Target, the ribosomal silencing factor RsfS from Candidatus Cloacimonadota: MEPKLEEKVASIINWMKEKKAENIVSINVAGKSDYTDYLIICSGSGELHNRAIADNIKDKAEEHDFGKYAVEGYDNGVWILMDFIDIIVHIFTEEKRKYYEIEDIWNINSKRFSEKKEENGQR

Starting binder, a nanobody: QVQLVESGGGLVQPGGSLRLSCAASRSLSDFMVVGWYRQAPGKERESVASHIGLRYTLYADSVKGRFTISRDNAKNTVYLQMNSLKPEDTAVYYCTTIDKDTVKQSWGQGTQVTVSS

Folding the sequences together gives this model.
């Protein structure tokens, strides 16, 4: 059985934190978007780091039965988009995130959060 | 490289409608983002509507409910349907893309939209 939306959002954020993603923002876009409910945005330090974040999310989402998904931009590593249908994940280098003014492009007041959590479950 | 050619701008009365078109020289599937920005005289260019990936659309609050972005993949064309136009919508409207592979942003030449009595 597919996890509830809120559980999926929390899980993706945790998986980002496991790979030390920075500036994690989740934005509830229900009622503002035609087909998705959440946008989750984070930054890695470079292409390799971004791919590692994406890999962890992909592997964990498959393990937890999140269903079908699509990934775009994996090979460039500068901007990776992961489409889980009800959630869209964006992984940017910090430089490109600032260049595109991501929150301004989306015209959404983001709810910024950052949780202090130990990277402990990934062995 | 991509060429983007906008068309459909013009003069229209308040409350009227226009449909902008942007013909791309490549498949729309090559782009992470296709979208519309506008720039009024003396103002900074601002995002109006964006189509991100295959499914996600976003609108500026000032145009939500009045403007609709759409695409015709067979014609490599992106559209902006603008309804209930207001004088404050007067601007040059630019089509833009961001390439999936190079992450380079490209811009069309712009098309003038003027909303005036």
């Amino acid at each position: 059985m597919e996890p509830k939306l809120e559980e999926k959002v929390a899980s993706i954020i945790n998986w980002m934190k496991e790979k030390k993603a920075e500036n994690i923002v989740s934005i509830n876009v229900a009622g503002k978007s035609d087909y998705t409910d959440y946008l989750i945005i984070c930054s890695g330090s470079g292409e390799l780091h971004n791919r590692a974040i994406a890999d962890n999310i992909k592997d964990k989402a498959e393990e937890h039965d999140f269903g079908k998904y699509a990934v775009e931009g994996y090979d460039n590593g500068v901007w990776i988009l992961m489409d889980f249908i009800d959630i869209i994940v964006h992984i940017f280098t910090e430089e490109k995130r600032k260049y595109y003014e991501i929150e301004d492009i989306w015209n959404i007041n983001s709810k910024r959060f950052s949780e202090k959590k130990e990277e402990n479950g990934q062995r | 490289q991509v060429q983007l050619v906008e068309s459909g701008g013009g003069l229209v009365q308040p409350g009227g409608s226009l449909r902008l078109s942007c013909a791309a020289s490549r498949s729309l599937s090559d782009f992470m983002v296709v979208g519309w920005y506008r720039q009024a005289p003396g103002k900074e260019r601002e995002s109006v509507a964006s189509h991100i990936g295959l499914r996600y659309t976003l609108y500026a609050d000032s145009v939500k409910g009045r403007f609709t972005i759409s695409r015709d993949n067979a014609k490599n064309t992106v559209y902006l349907q603008m309804n209930s136009l207001k004088p404050e919508d007067t601007a040059v409207y630019y089509c833009t893309t961001i390439d999936k592979d190079t992450v380079k942003q490209s811009w069309g030449q712009g098309t003038q939209v003027t909303v005036s009595s």

The starting nanobody lay across target strands bearing Glu72, Trp79, Leu81, Asp83 and Ile88, and reached the neighbouring loops and the helical Trp106. Residues are numbered sequentially along each chain, without an antibody numbering scheme. All structures and binding effects described here were computed and would need experiments to confirm them.

From what the model said, I98N in CDR3 likely enhanced binding. Isoleucine had packed against the target's Trp79 and Tyr100, whereas asparagine kept only Trp79. The pose shifted, and binder Val103 gained the target's Phe92, Lys96 and Tyr99 while losing Val78 and a backbone hydrogen bond. The benefit may have come from this reseating, and the candidate became the parent.

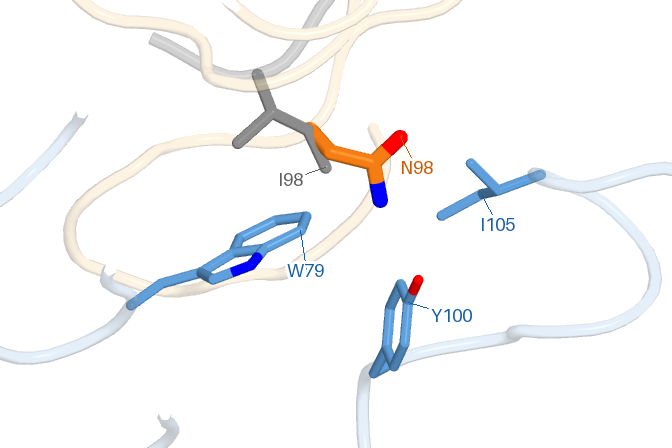
I98N near the target's Trp79, Tyr100 and Ile105, with the old side chain gray, the new one orange and target residues blue. Dashes in these pictures mark polar contacts in a single prediction; some don't hold up in repeat predictions, and the text doesn't count them.

G53T in CDR2 was predicted to weaken binding severely. Glycine had only grazed the target's Glu72, and with threonine no reliable pose emerged. A branched side chain may have crowded the loop or prevented a backbone conformation open to glycine.

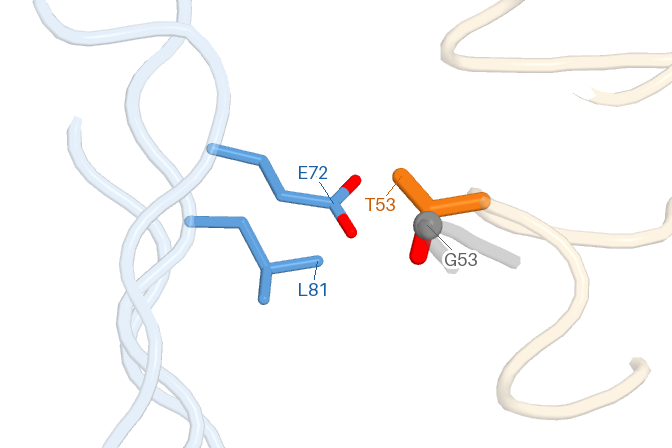
G53T near the target's Glu72 and Leu81.

With D101W in CDR3, the binder was likely looser than the parent. Aspartate had hydrogen-bonded to the target's Asn76, whereas tryptophan only packed against Asn76 and Asp75. Binder Val103 and Lys104 both lost the target's Tyr99, suggesting that the large indole displaced the loop.

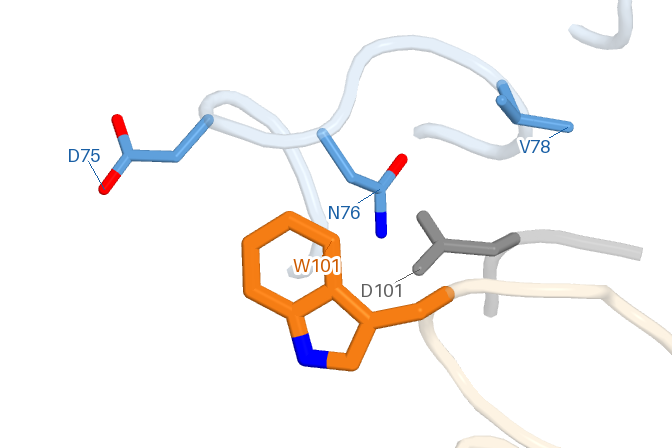
D101W near the target's Asp75, Asn76 and Val78.

According to the model, Y59F in CDR2 likely left binding unchanged, and it was not kept. Tyrosine had made no persistent contact, and phenylalanine met the target's Lys32 only through a backbone hydrogen bond, so the hydroxyl seemed dispensable.

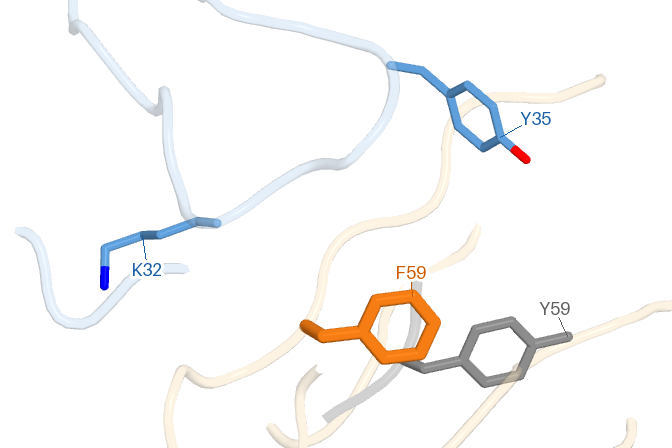
Y59F near the target's Lys32 and Tyr35.

Together, M32R, Y59V and K100Q were predicted to weaken binding greatly, leaving no credible pose. In CDR1, Met32 had packed against the target's Glu72, Trp79 and Leu81, while Lys100 in CDR3 had formed a salt bridge with Glu72. Placing a charge on that largely hydrophobic patch or removing the ion pair could each have been costly, but the swaps were not separated.

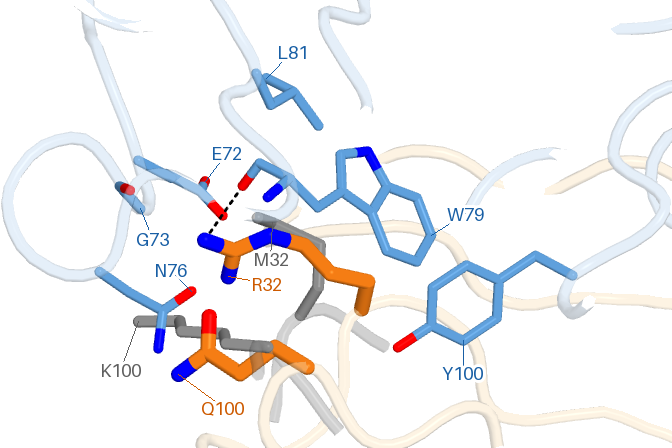
M32R and K100Q near the target's Glu72, Trp79 and Leu81.

Y56L in CDR2 gave a binder likely looser than the parent. Tyrosine had packed against the target's Tyr35, Asp83 and Ile88 and hydrogen-bonded to Asp83 and the Ile85 backbone. Leucine touched only Thr36 and Ile88, and probably lacked the reach and polar tip this position needed.

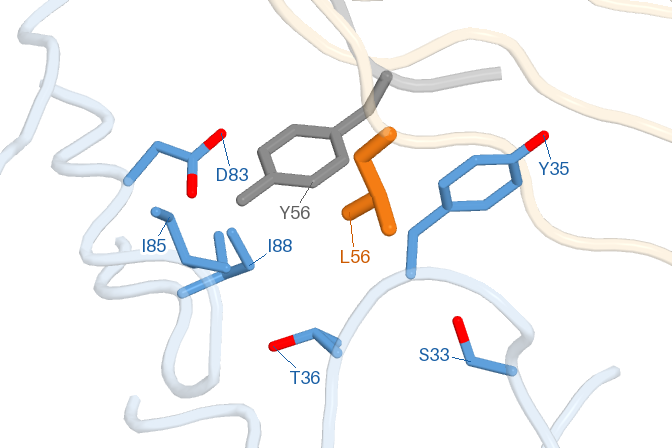
Y56L near the target's Tyr35, Thr36, Asp83, Ile85 and Ile88.

The model indicated that D99L in CDR3 had no effect on binding, and the parent was retained. Both side chains merely brushed the target's Trp79, leaving the added hydrophobic surface little to bury against.

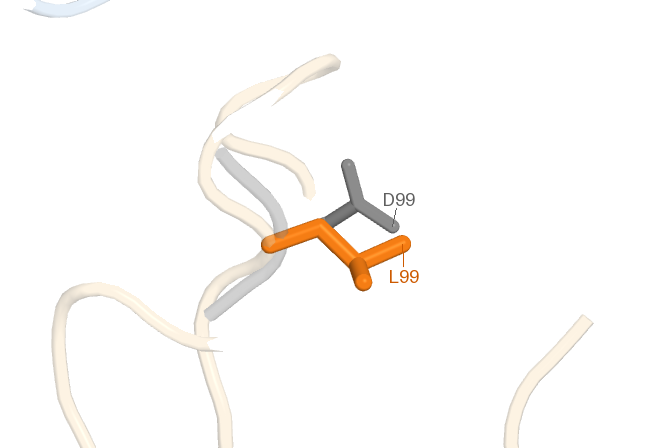
D99L, with no target residue close enough to be drawn.

N98G was predicted to improve binding and was carried forward. Glycine gave up asparagine's packing and only skimmed the target's Trp79 and Tyr100. Elsewhere, binder Ser47, Ser50 and Tyr56 gained contacts with the target's Asn107, Ile105 and Ser33, respectively. Removing the side chain may have let the rest of the nanobody settle more closely.

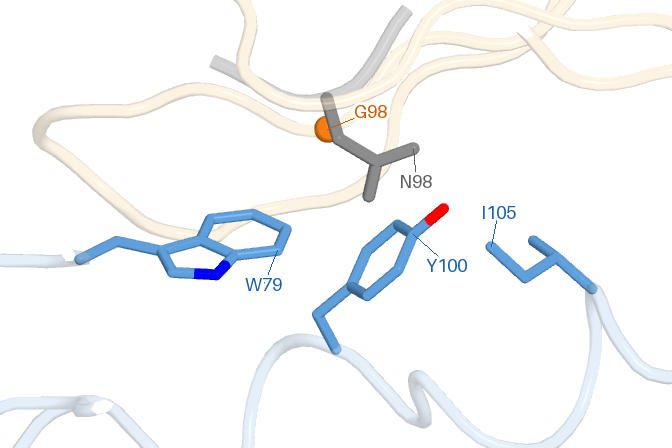
N98G near the target's Trp79, Tyr100 and Ile105.

K104E in CDR3 left the binder likely looser than the parent. Lysine had lain against the target's Tyr99, but glutamate found no stable partner, and binder Asp101 lost a backbone hydrogen bond to the target's Lys96. Lysine's long aliphatic stem probably suited the ring better than a shorter, acidic chain.

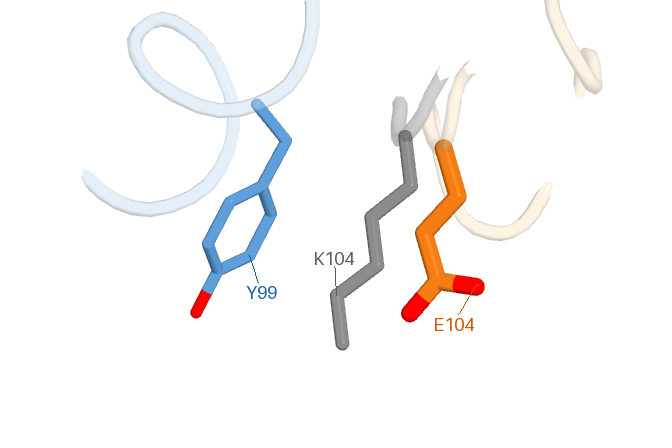
K104E near the target's Tyr99.

From what the model said, D101Y likely made no difference to binding, and it was set aside. Tyrosine packed against the target's Asn76 in place of hydrogen bonds to Asn76 and Lys96. Those bonds thus appeared replaceable, and tryptophan's earlier penalty may have reflected its greater bulk or the different parent.

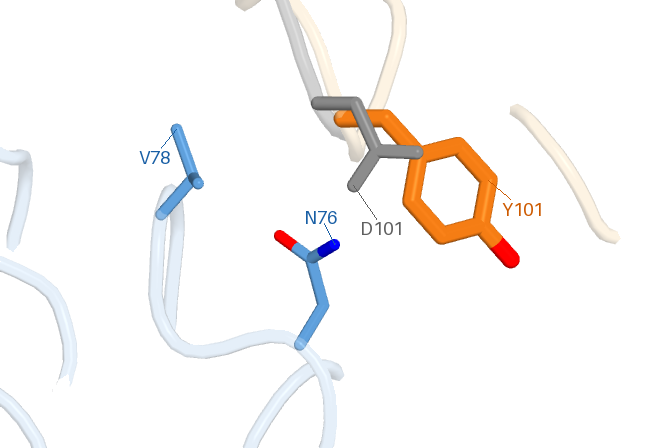
D101Y near the target's Asn76 and Val78.

Y56L, applied to the Gly98 parent, was predicted to weaken binding sharply. Here tyrosine had hydrogen-bonded to the target's Ser33 and Thr36 and packed against Thr36, Ile88 and Trp106. Leucine kept only the Thr36 and Ile88 packing, and binder Ser47 and Leu54 lost hydrogen bonds as well, suggesting that position 56 helped seat the wider interface.

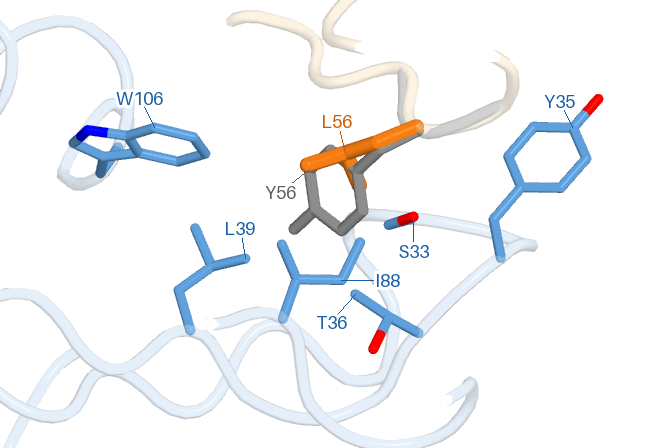
Y56L near the target's Ser33, Thr36, Ile88 and Trp106, with the old binder laid onto the new pose.

With M32F, I52E and L54R combined, the binder was likely far looser than the parent and had no dependable pose. Met32 had covered the target's Trp79 patch, while in CDR2 Ile52 had packed against the target's Ile105 and Leu54 against Glu72. A rigid ring and two charges replaced three aliphatic side chains at once, so no single cause could be assigned.

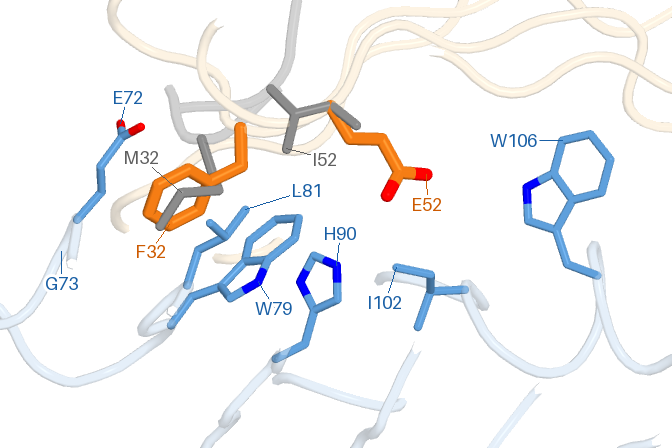
M32F and I52E near the target's Glu72, Trp79, Leu81 and Trp106.

In the model, Y56F, T102D and K104R together likely diminished binding greatly. Phenylalanine still packed against the target's Ile88 and Trp106 but could not hydrogen-bond to Ser33 or Thr36. In CDR3, Asp102 gained a backbone hydrogen bond to the target's Lys96, while Arg104 scarcely reached Tyr99. The missing hydroxyl fitted the leucine results, although it was not isolated here.

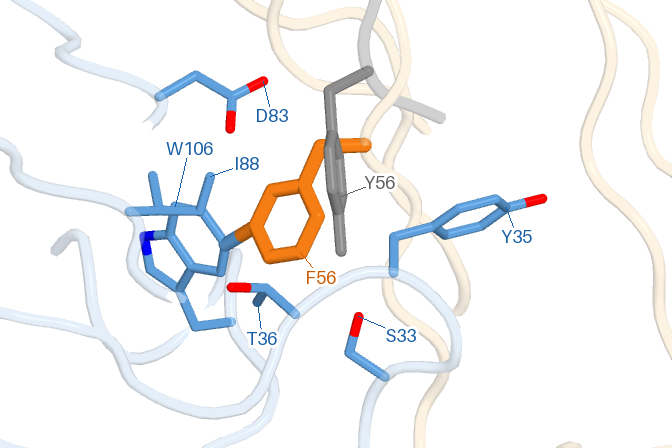
Y56F near the target's Ser33, Thr36, Ile88 and Trp106.

T102I was predicted to weaken binding drastically, and no trustworthy pose was found. Threonine had made only glancing contact with the target's Lys96 and Tyr99, so the contacts did not explain the loss.

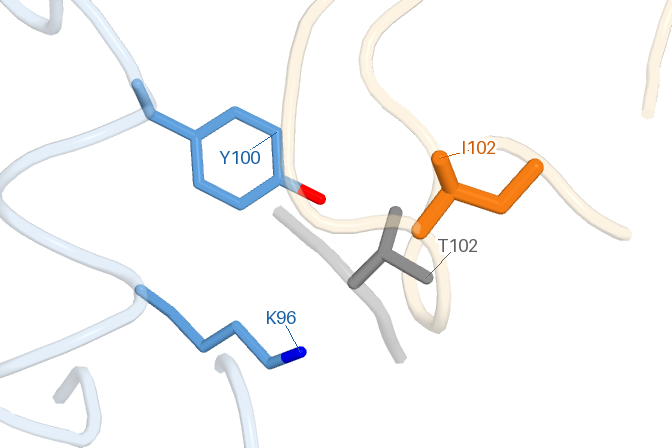
T102I near the target's Lys96 and Tyr100.

L58W in CDR2 made the binder likely much looser than the parent, without a convincing pose. Leucine had fitted against the target's Ser33, Ile105 and Trp106, a space perhaps too confined for a fused ring system.

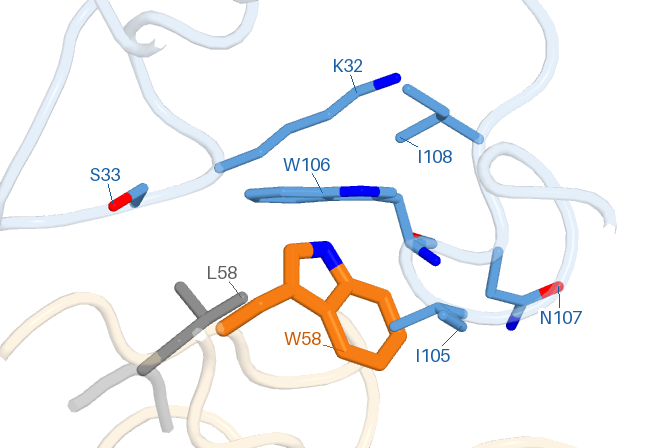
L58W near the target's Ser33, Ile105, Trp106 and Asn107.

By the model's account, Y56R likely enhanced binding, and this candidate became the parent. In place of tyrosine's hydrogen bonds to the target's Ser33 and Thr36, arginine formed a salt bridge with Asp83 and a hydrogen bond to the Ile85 backbone, while packing against Ile85 and Ile88. Its long stem and charged tip seemed well matched to an acid flanked by hydrophobic residues.

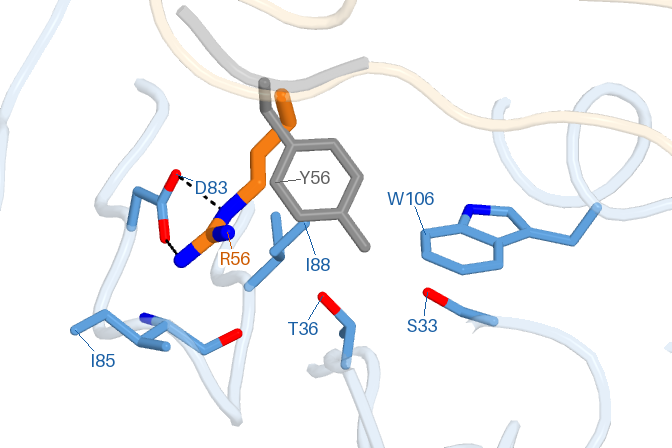
Y56R near the target's Asp83, Ile85 and Ile88.

M32F alone was predicted to weaken binding severely, leaving the pose unresolved. Flexible methionine had fitted against the target's Glu72, Trp79 and Leu81, and a rigid ring probably could not. This swap might therefore have sufficed to undo the earlier triple candidate that contained it.

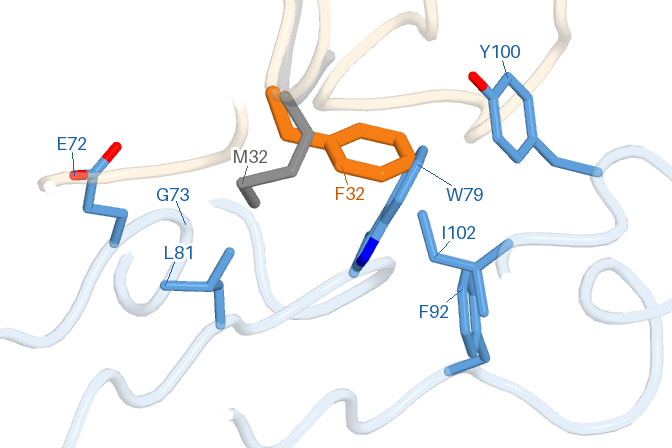
M32F near the target's Glu72, Trp79 and Leu81, with the variant laid onto the earlier design's pose.

L58Y, G98N and Q105T together gave a binder likely tighter than the parent, and all were kept. Tyr58 preserved leucine's packing against the target's Ile105 and Trp106 and added a hydrogen bond to Asn107. In CDR3, Asn98 packed against the target's Trp79 and Tyr100, while Thr105 largely gave up glutamine's contact with Tyr100. The new hydrogen bond was a plausible contributor, but no swap could be credited alone, and asparagine had earlier fared worse than glycine.

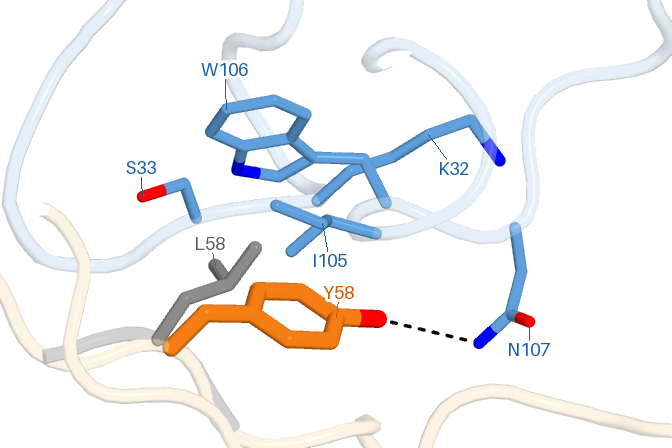
L58Y near the target's Ile105, Trp106 and Asn107.

The model suggested that L54F likely diminished binding, so it was not adopted. Phenylalanine retained the backbone hydrogen bond to the target's Glu72 but lost leucine's packing there, perhaps because the flat ring fitted less well. A salt bridge gained between binder Arg55 and the target's Asp83 did not compensate.

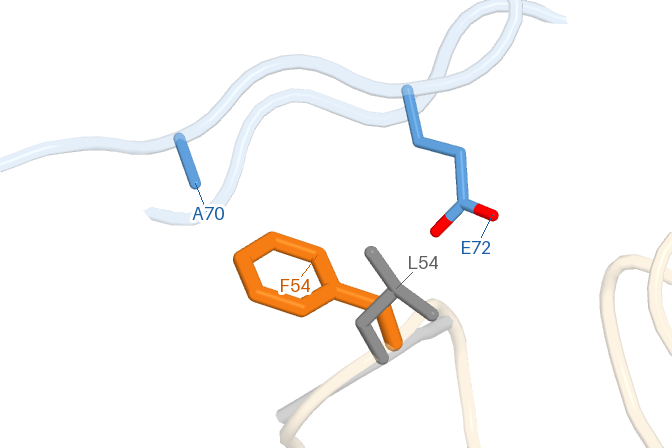
L54F near the target's Ala70 and Glu72.

The best design carried Y56R, L58Y, I98N and Q105T relative to the start. It had a confidently modelled interface and was predicted to bind far better than the starting nanobody.

Its sequence was: QVQLVESGGGLVQPGGSLRLSCAASRSLSDFMVVGWYRQAPGKERESVASHIGLRRTYYADSVKGRFTISRDNAKNTVYLQMNSLKPEDTAVYYCTTNDKDTVKTSWGQGTQVTVSS

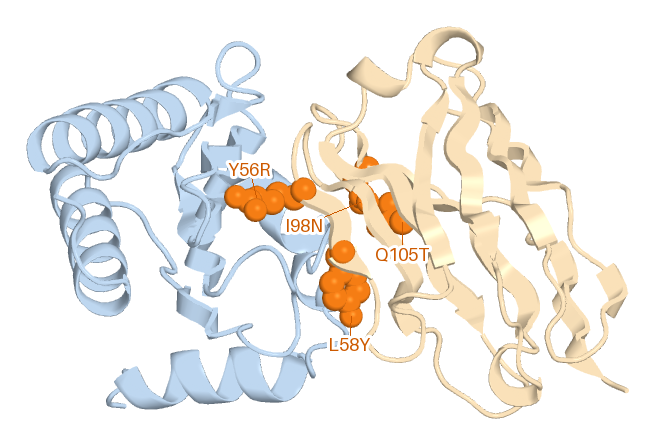
The final complex, with the target pale blue, the binder pale orange and side chains that differ from the start as orange spheres.

The predictions favored a flexible, hydrophobic methionine at binder position 32, against the target's Trp79 and Leu81, and a long hydrogen-bond donor at 56, best of all arginine paired with the target's Asp83. The target's Ile105 and Trp106 were covered by binder Ile52 and by leucine or tyrosine at 58, with framework Ser47 bonding to the nearby backbone. In CDR3, the predictions favored glycine or asparagine at 98 and lysine at 104, with Val103 lying against the target's Trp79, Phe92, Lys96 and Tyr100. Binder positions 59, 99 and 101 tolerated some change without gain. The swaps to avoid were phenylalanine at 32 or 54, leucine at 56, tryptophan at 58 or 101, glutamate at 104, and added bulk at Gly53 or Thr102.